The starting design is a 125-residue nanobody (VHH) directed at a HEAT repeat-containing protein from Lentzea. The target sequence may represent a single domain of that protein.

Target: MHRTEDRIALLRQALRSPDVWQVSAALAYVAEKLEPEHRAALVPDLVELCASPLWASDAREVLERI

Starting design: DVQLVESGGGLVQPGGSLRLSCAASGFTGIAAFMGWFRQAPGKEREFIGAITWLAGYTYYAVSEKGRFTISRDNSKNTLYLQMNSLRPEDTAVYYCAAQEAFTDPDGDFSYRIYWGQGTLVTVSS

This is the structural model for those sequences.
């Protein structure tokens, strides 16, 4: 079963995207739809977003829910 | 099927103020990013600003030096744009946009962007 791994890969790609629409959708999805046990896989990408002026507050919010 | 209805546009004198509203309905997924755009005649649609979903952080791409303020009333699913000290160059059709994130039928992460029909703001003497 690789569907969860595929979803995490799509989320990682979106979190790294220069497209604000991809980043915003991925953050909301991780916070509200992604199973809690899978959120840890995205911690490195969320930590990287904490350096972003736009996304820092939202990224910290998602990290606090892990 | 998300619907966005903008209102509050009209004719205003230079130096005046307007408050635009964007009423949203029909979300079945997660509302993520909501924002304002504008399109002046003969120009590309430009980003004005947005509010992020989780933390409610407001971000402004237009260099208006604090003349515009974005806010959201989650209880009414309504986004606002307060515009002060308006200038003729602010004349444009103003659009609301909203993003919905969801899991598609194949189990994958996906999202959709919805646009309103726009509301015209004219700043003229």
């Amino acid at each position: 079963m690789h569907r969860t791994e595929d979803r995490i890969a799509l989320l990682r790609q979106a979190l790294r995207s220069p497209d604000v629409w991809q980043v915003s959708a991925a953050l909301a999805y991780v916070a509200e739809k992604l199973e809690p046990e899978h959120r840890a896989a995205l911690v490195p990408d969320l930590v990287e977003l904490c350096a972003s002026p736009l996304w820092a507050s939202d990224a910290r919010e998602v990290l606090e829910r892990i | 099927d998300v619907q966005l209805v903008e209102s509050g546009g009209g004719l205003v004198q230079p130096g005046g103020s307007l408050r635009l509203s964007c009423a949203a309905s029909g979300f079945t997924g997660i509302a993520a990013f909501m924002g304002w755009f504008r399109q002046a005649p003969g120009k590309e649609r430009e980003f004005i600003g947005a509010i992020t979903w989780l933390a409610g952080y407001t971000y402004y791409a237009v260099s208006e030096k604090g003349r515009f303020t974005i806010s959201r009333d989650n209880s009414k699913n309504t986004l606002y744009l307060q515009m002060n000290s308006l200038r003729p160059e602010d004349t444009a059709v103003y659009y609301c946009a909203a993003q919905e994130a969801f899991t598609d039928p194949d189990g994958d992460f996906s999202y959709r962007i919805y646009w309103g029909q726009g509301t015209l703001v004219t700043v003229s003497s």

All structures, and all judgements of whether binding rises, falls or holds, are computed rather than measured. Residues are numbered sequentially along each chain, without an antibody numbering scheme.

The nanobody sits on a largely helical surface. Its CDR3 lies across target residues from R7 to Y29, and its CDR1 meets target W21, S24, A28, E32 and K33. CDR2 covers target A31, E32 and a patch from L54 to E61, where it hydrogen-bonds to D58. Binder F37, in the framework, rests against target W21. Each mutant is built on and compared with the current lead, initially the starting design.

## Y59F+G107Q

Binder Y59 in CDR2 rests on target L54, and G107 in CDR3 hydrogen-bonds through its backbone to target R7. The binder with Y59F+G107Q is a weaker predicted hit than the current lead and is set aside.

F59 keeps its contact, but Q107 finds no steady partner, and binder T103 parts from target Y29. Glycine may permit a loop shape that glutamine disfavors, although the two substitutions are not tested separately.

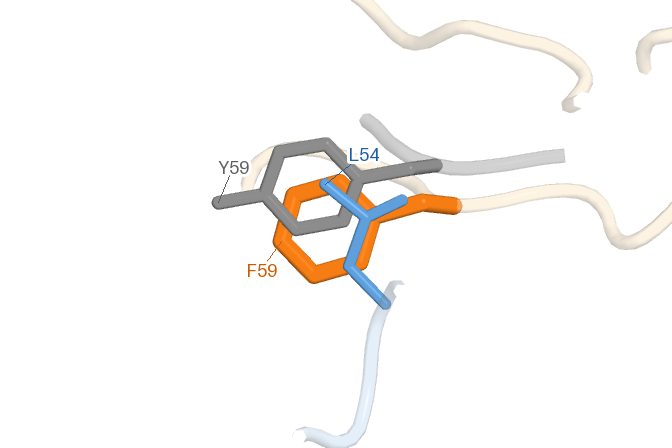
Y59F beside target L54, with the old side chain in gray, the new one in orange and the target in blue. Throughout, dashed lines are the polar contacts of just the one model drawn; the text counts only contacts that most of the models share.

## I113D

Binder I113, late in CDR3, lies against target W21. In mutant I113D, predicted target binding is greatly diminished, and the lead is unchanged.

The complex cannot be modelled with confidence, so no new contacts can be described. Placing a carboxylate where a hydrophobic side chain covered the indole ring is probably costly.

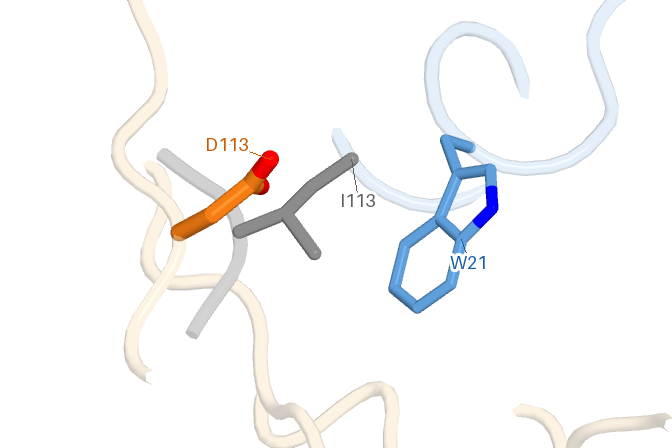
I113D with target W21.

## A101W+Y111L

In CDR3, binder A101 touches target A25, while Y111 contacts target W21, Q22 and A25. For binding to the target, A101W+Y111L is predicted to be detrimental, and the pair is not kept.

The nanobody shifts position. W101 reaches target L10, L11, A14, A25, A26 and Y29, the surface that binder F109 occupies in the lead, and L111 retains only Q22. Binder T52 loses its hydrogen bond to target D58. The bulky indole may force this rearrangement, though its effect is not isolated.

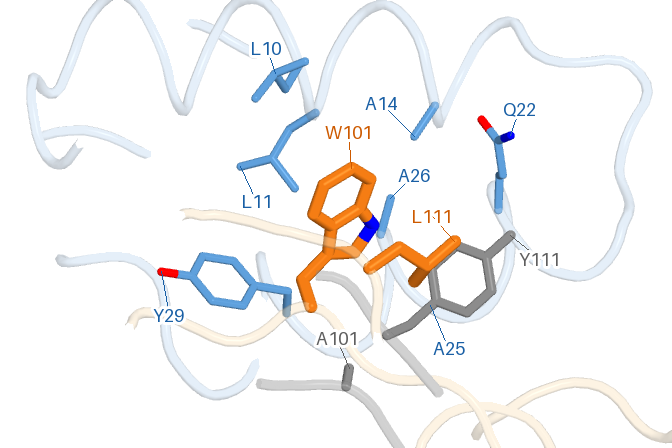
A101W+Y111L with target L10, L11, A14, Q22, A25, A26 and Y29.

## D108L+Y111L

Binder D108 in CDR3 leans on target L10, and Y111 spans target W21, Q22 and A25. If D108L+Y111L is applied, binding is expected to stay about flat, so the lead stands.

L108 contacts target D6 and L10, and L111 holds Q22 and A25 while releasing W21. Unless the two effects offset each other, binder position 111 does not seem to need an aromatic ring.

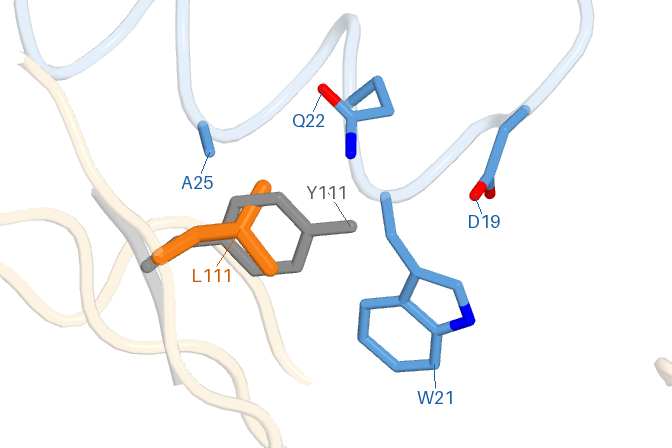
Y111L with target D19, W21, Q22 and A25.

## L54N

Binder L54 in CDR2 contacts target A31, D58 and E61, and its backbone hydrogen-bonds to D58. The binder with L54N is predicted to be a hit comparable to the current lead, which it does not replace.

N54 retains only E61, while the neighboring binder W53 gains contact with target A28, A31 and D58. The tryptophan may compensate by covering surface that the leucine vacates.

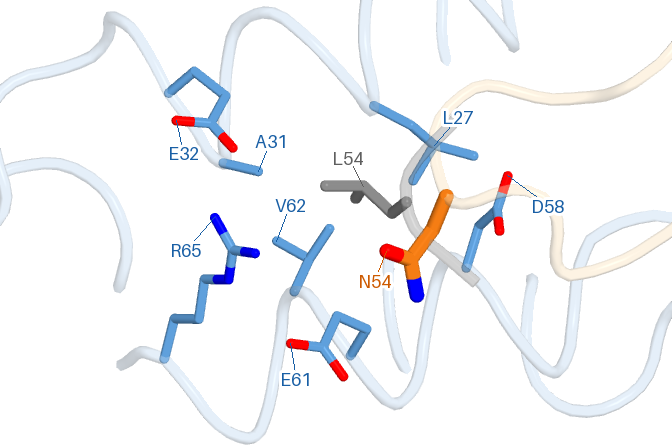
Binder L54N with nearby target residues, including A31, E32, D58 and E61.

## Y111K

The ring of binder Y111 lies along target W21, Q22 and A25. In mutant Y111K, computed target binding is diminished, and tyrosine stays.

K111 only grazes W21 and Q22. Elsewhere in CDR3, A101 leaves target A25 and T103 loses its hold on target Y29. The flexible, charged lysine appears to settle poorly here, which may loosen the rest of the loop.

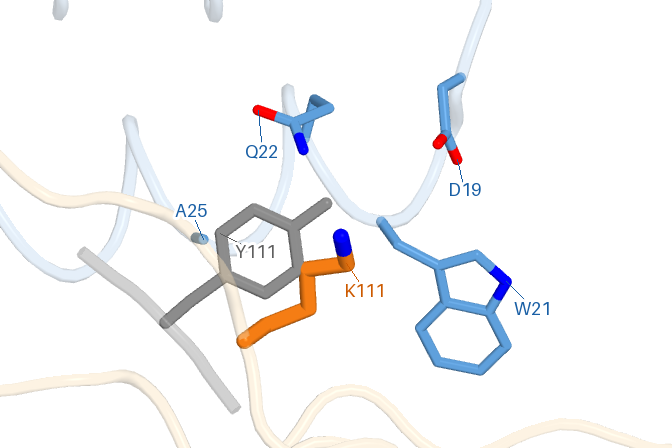
Y111K with target D19, W21, Q22 and A25.

## I30V+F33L

In CDR1, binder I30 sits against target A28, E32 and K33, and binder F33 against target W21 and S24. For binding to the target, I30V+F33L is predicted to be beneficial, and this mutant becomes the current lead.

Both smaller side chains keep the same partners, and the L33 backbone adds a hydrogen bond to S24. Binder A101 gains contact with target Y29, while binder Q99 loses a hydrogen bond to the target A25 backbone. Trimming bulk while staying hydrophobic may let CDR1 seat more closely, but neither substitution can be credited alone.

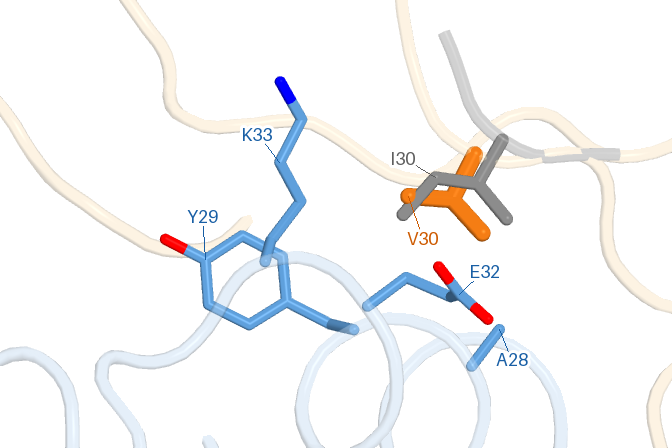
I30V with target A28, Y29, E32 and K33.

## I113D, second background

In the current lead, binder I113 still rests on target W21. If I113D is applied here, binding is predicted to go down sharply, so isoleucine is retained.

D113 hardly reaches W21, binder Y111 also loses that ring, and binder Q99 no longer hydrogen-bonds to target S24. The same outcome in two backgrounds suggests that this side of W21 needs nonpolar cover, which a short, charged side chain cannot supply.

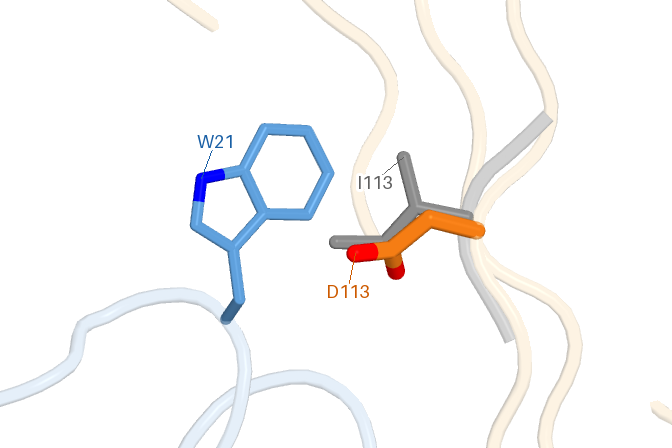
I113D beside target W21.

## Q99E

Binder Q99 in CDR3 contacts target W21 and A25 and hydrogen-bonds to S24 and the W21 backbone. The binder with Q99E is a stronger predicted hit and takes over as the current lead.

E99, nearly identical in shape, preserves the packing and the S24 bond. The bond to the W21 backbone is lost, as is the contact between binder Y111 and that residue. The contacts do not explain the gain, although a carboxylate may be a better acceptor for a serine hydroxyl.

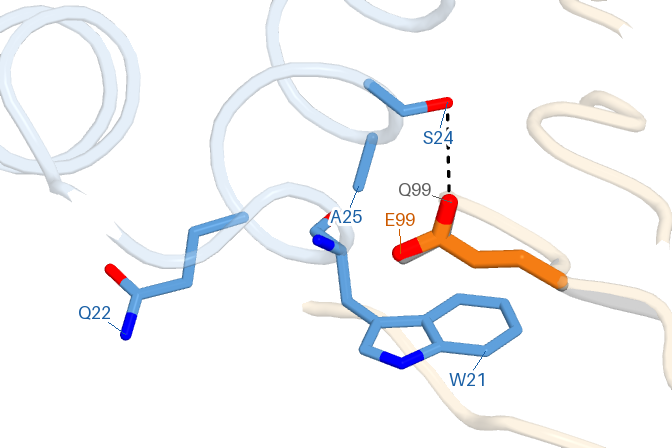
Q99E with target W21, Q22, S24 and A25.

## F109H

Binder F109 in CDR3 nestles among target L10, L11, A14, A25, A26 and Y29. In mutant F109H, modelled target binding is severely diminished, and the substitution is dropped.

H109 keeps L11, A14 and A26 and gains a backbone hydrogen bond to target Q22, while binder Y111 bonds to target D19. However, binder residues 101, 103 and 109 all lose target Y29. The smaller, more polar imidazole probably fills this hydrophobic site poorly, and the added hydrogen bonds do not appear to compensate.

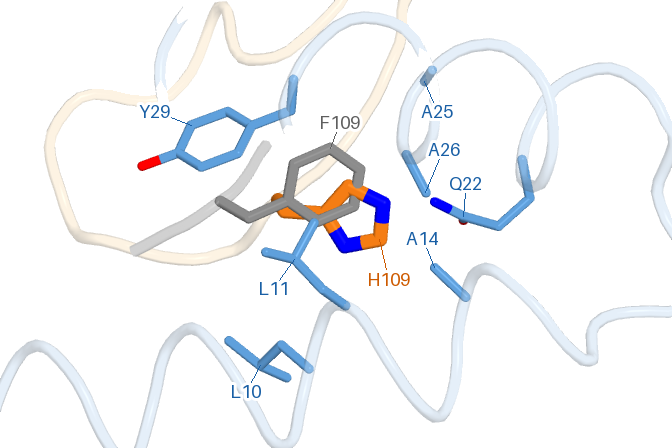
F109H with target L10, L11, A14, Q22, A25, A26 and Y29.

## E99Y

Binder E99 lies against target W21 and A25 and hydrogen-bonds to S24. For binding to the target, E99Y is predicted to be strongly detrimental, and glutamate remains.

Y99 touches only W21. Binder I113 loses that tryptophan, and in CDR2 the backbone bond from binder L54 to target D58 breaks. A rigid ring seems too large for a space that accepts glutamine or glutamate, and the disturbance appears to spread across the interface.

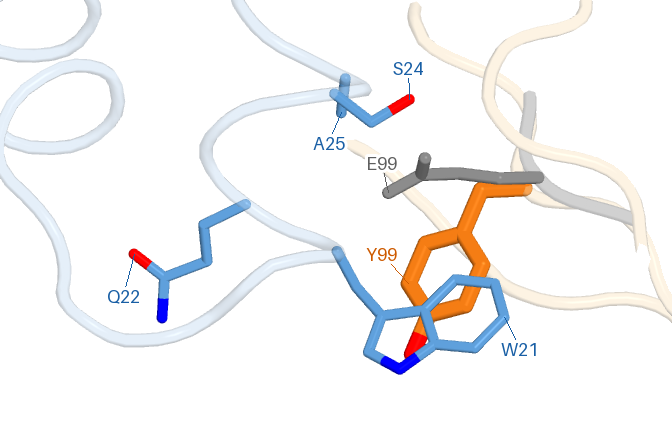
E99Y with target W21, Q22, S24 and A25.

## A101I

Binder A101 now contacts both A25 and Y29 of the target. If A101I is applied, binding is expected to go down, and the lead keeps alanine.

I101 holds both partners and extends to target A28, which binder V30 then loses. The branched side chain may simply compete with CDR1 for the same surface.

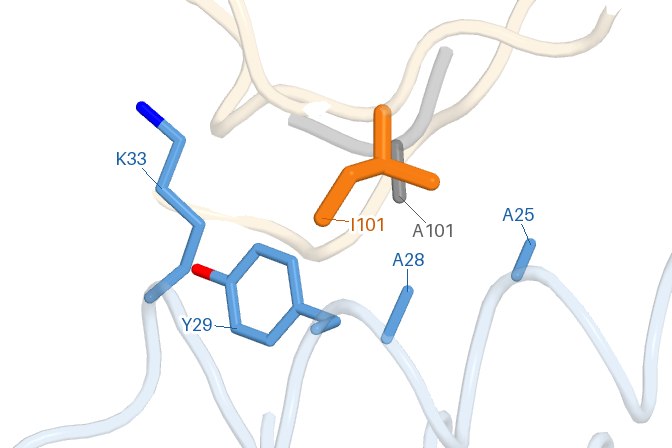
A101I with target A25, A28, Y29 and K33.

## A101F

The same binder alanine, next to target A25 and Y29, is changed to phenylalanine. The binder with A101F is a much weaker predicted hit than the current lead and is not carried forward.

F101 leaves A25 and lies on target A28, Y29 and K33, while binder V30 loses A28, E32 and K33. Together with A101I and the mutant containing A101W, this suggests that a small residue at position 101 lets the loops seat together.

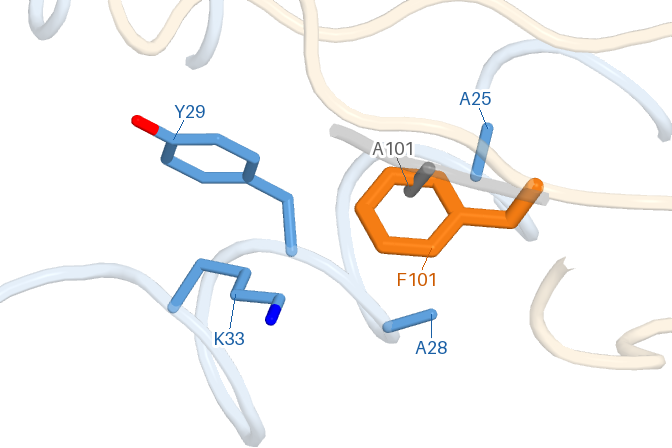
A101F with target A25, A28, Y29 and K33.

## A31P+D108Q

Binder A31 in CDR1 only brushes target A28. Binder D108 rests on target L10, close to the like charge of target D6. In mutant A31P+D108Q, predicted target binding is enhanced, and both substitutions enter the current lead.

P31 remains marginal to the interface, while Q108 keeps L10 and hydrogen-bonds to the target R7 backbone. Binder L54 trades target E61 for L27. The new bond, reduced charge repulsion or a CDR1 stiffened by proline could each contribute. Removing the charge may not suffice, since D108L+Y111L also removes it without a clear gain.

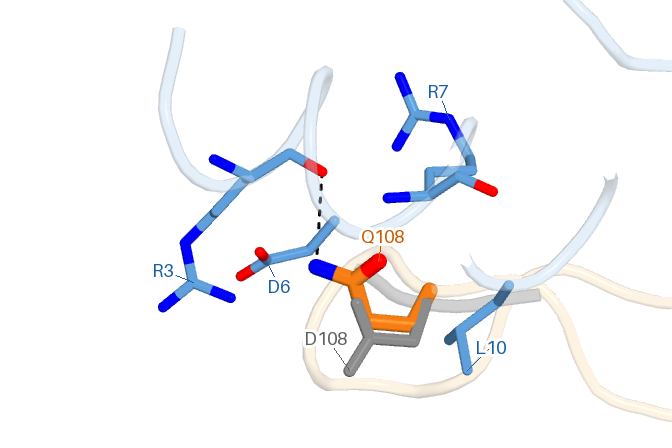
D108Q with target R3, D6, R7 and L10.

## F102Y

Binder F102 in CDR3 makes only glancing contact with target Y29. For binding to the target, F102Y is predicted to be about neutral, and the lead is unchanged.

Y102 is equally peripheral, and its added hydroxyl appears to find no partner on the target.

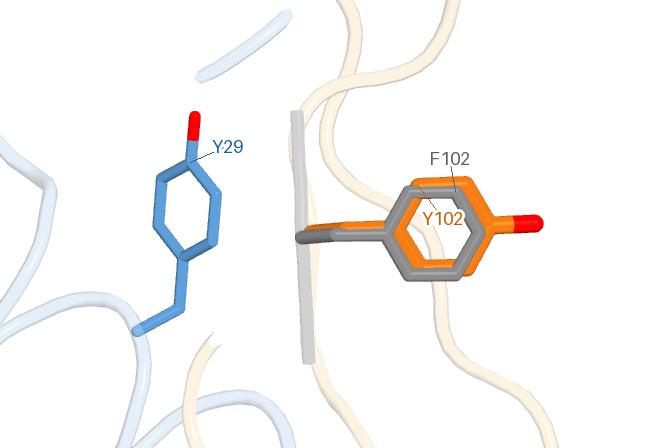
F102Y with target Y29.

## Y57V+D106Q

Binder Y57 in CDR2 lies on target L54, and the backbone of D106 in CDR3 hydrogen-bonds to target R3. If Y57V+D106Q is applied, computed binding stays roughly flat, and the pair is not adopted.

V57 merely skims target L54, S57 and D58, and Q106 scarcely meets R3. Loosening these contacts at little apparent cost suggests that they are minor contributors.

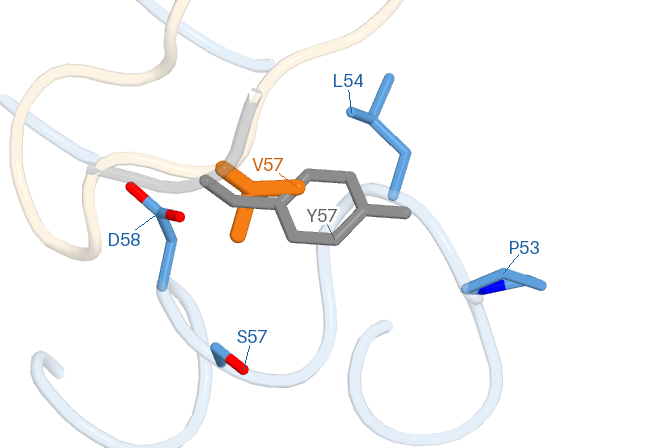
Y57V with target P53, L54, S57 and D58.

## Y111R

In the current lead, binder Y111 contacts target Q22 and A25. The binder with Y111R is predicted to be a comparable hit, and tyrosine is kept.

R111 preserves both contacts and adds a salt bridge to target D19, whose benefit may be offset by the cost of desolvating the charges. Arginine retains A25 where lysine, in an earlier background, does not, so packing may matter more here than charge.

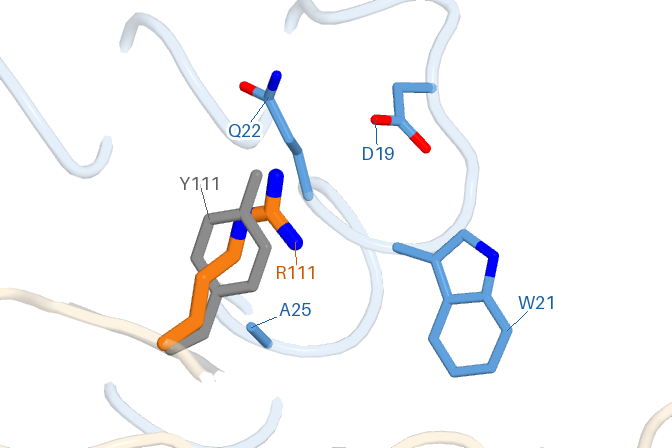
Y111R with target D19, W21, Q22 and A25.

## Final design and target preferences

The highest-ranked design is I30V+A31P+F33L+Q99E+D108Q. Its predicted binding is far better than that of the starting design, and its interface is modelled with confidence.

Final design: DVQLVESGGGLVQPGGSLRLSCAASGFTGVPALMGWFRQAPGKEREFIGAITWLAGYTYYAVSEKGRFTISRDNSKNTLYLQMNSLRPEDTAVYYCAAEEAFTDPDGQFSYRIYWGQGTLVTVSS

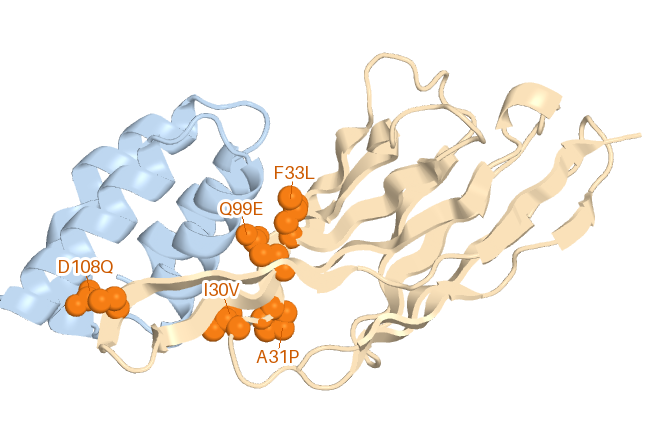
The whole final complex, with the target in pale blue, the binder in pale orange and the side chains that differ from the start as orange spheres.

The predictions favor a binder that covers the target helix from W21 to Y29 with closely fitting, mostly nonpolar side chains. CDR3 carries the most sensitive positions tested. It does best with phenylalanine at 109 in the hydrophobic site between helices, isoleucine at 113 against target W21, a small alanine at 101 over target A25, and glutamate at 99 bonded to target S24. Modest aliphatic residues at binder positions 30 and 33 are favored as a pair, as are proline at 31 and glutamine at 108.

CDR2 keeps its hydrogen bonds to target D58 in the final design. Binder positions 54, 57, 102 and 106 tolerate the substitutions tried, and position 111 appears tolerant so long as it stays against target Q22 and A25. The predictions disfavor aspartate at 113, histidine at 109, lysine at 111, added bulk at 99 or 101, and possibly the loss of glycine at 107. An extra contact is unlikely to help if making it displaces a neighboring loop.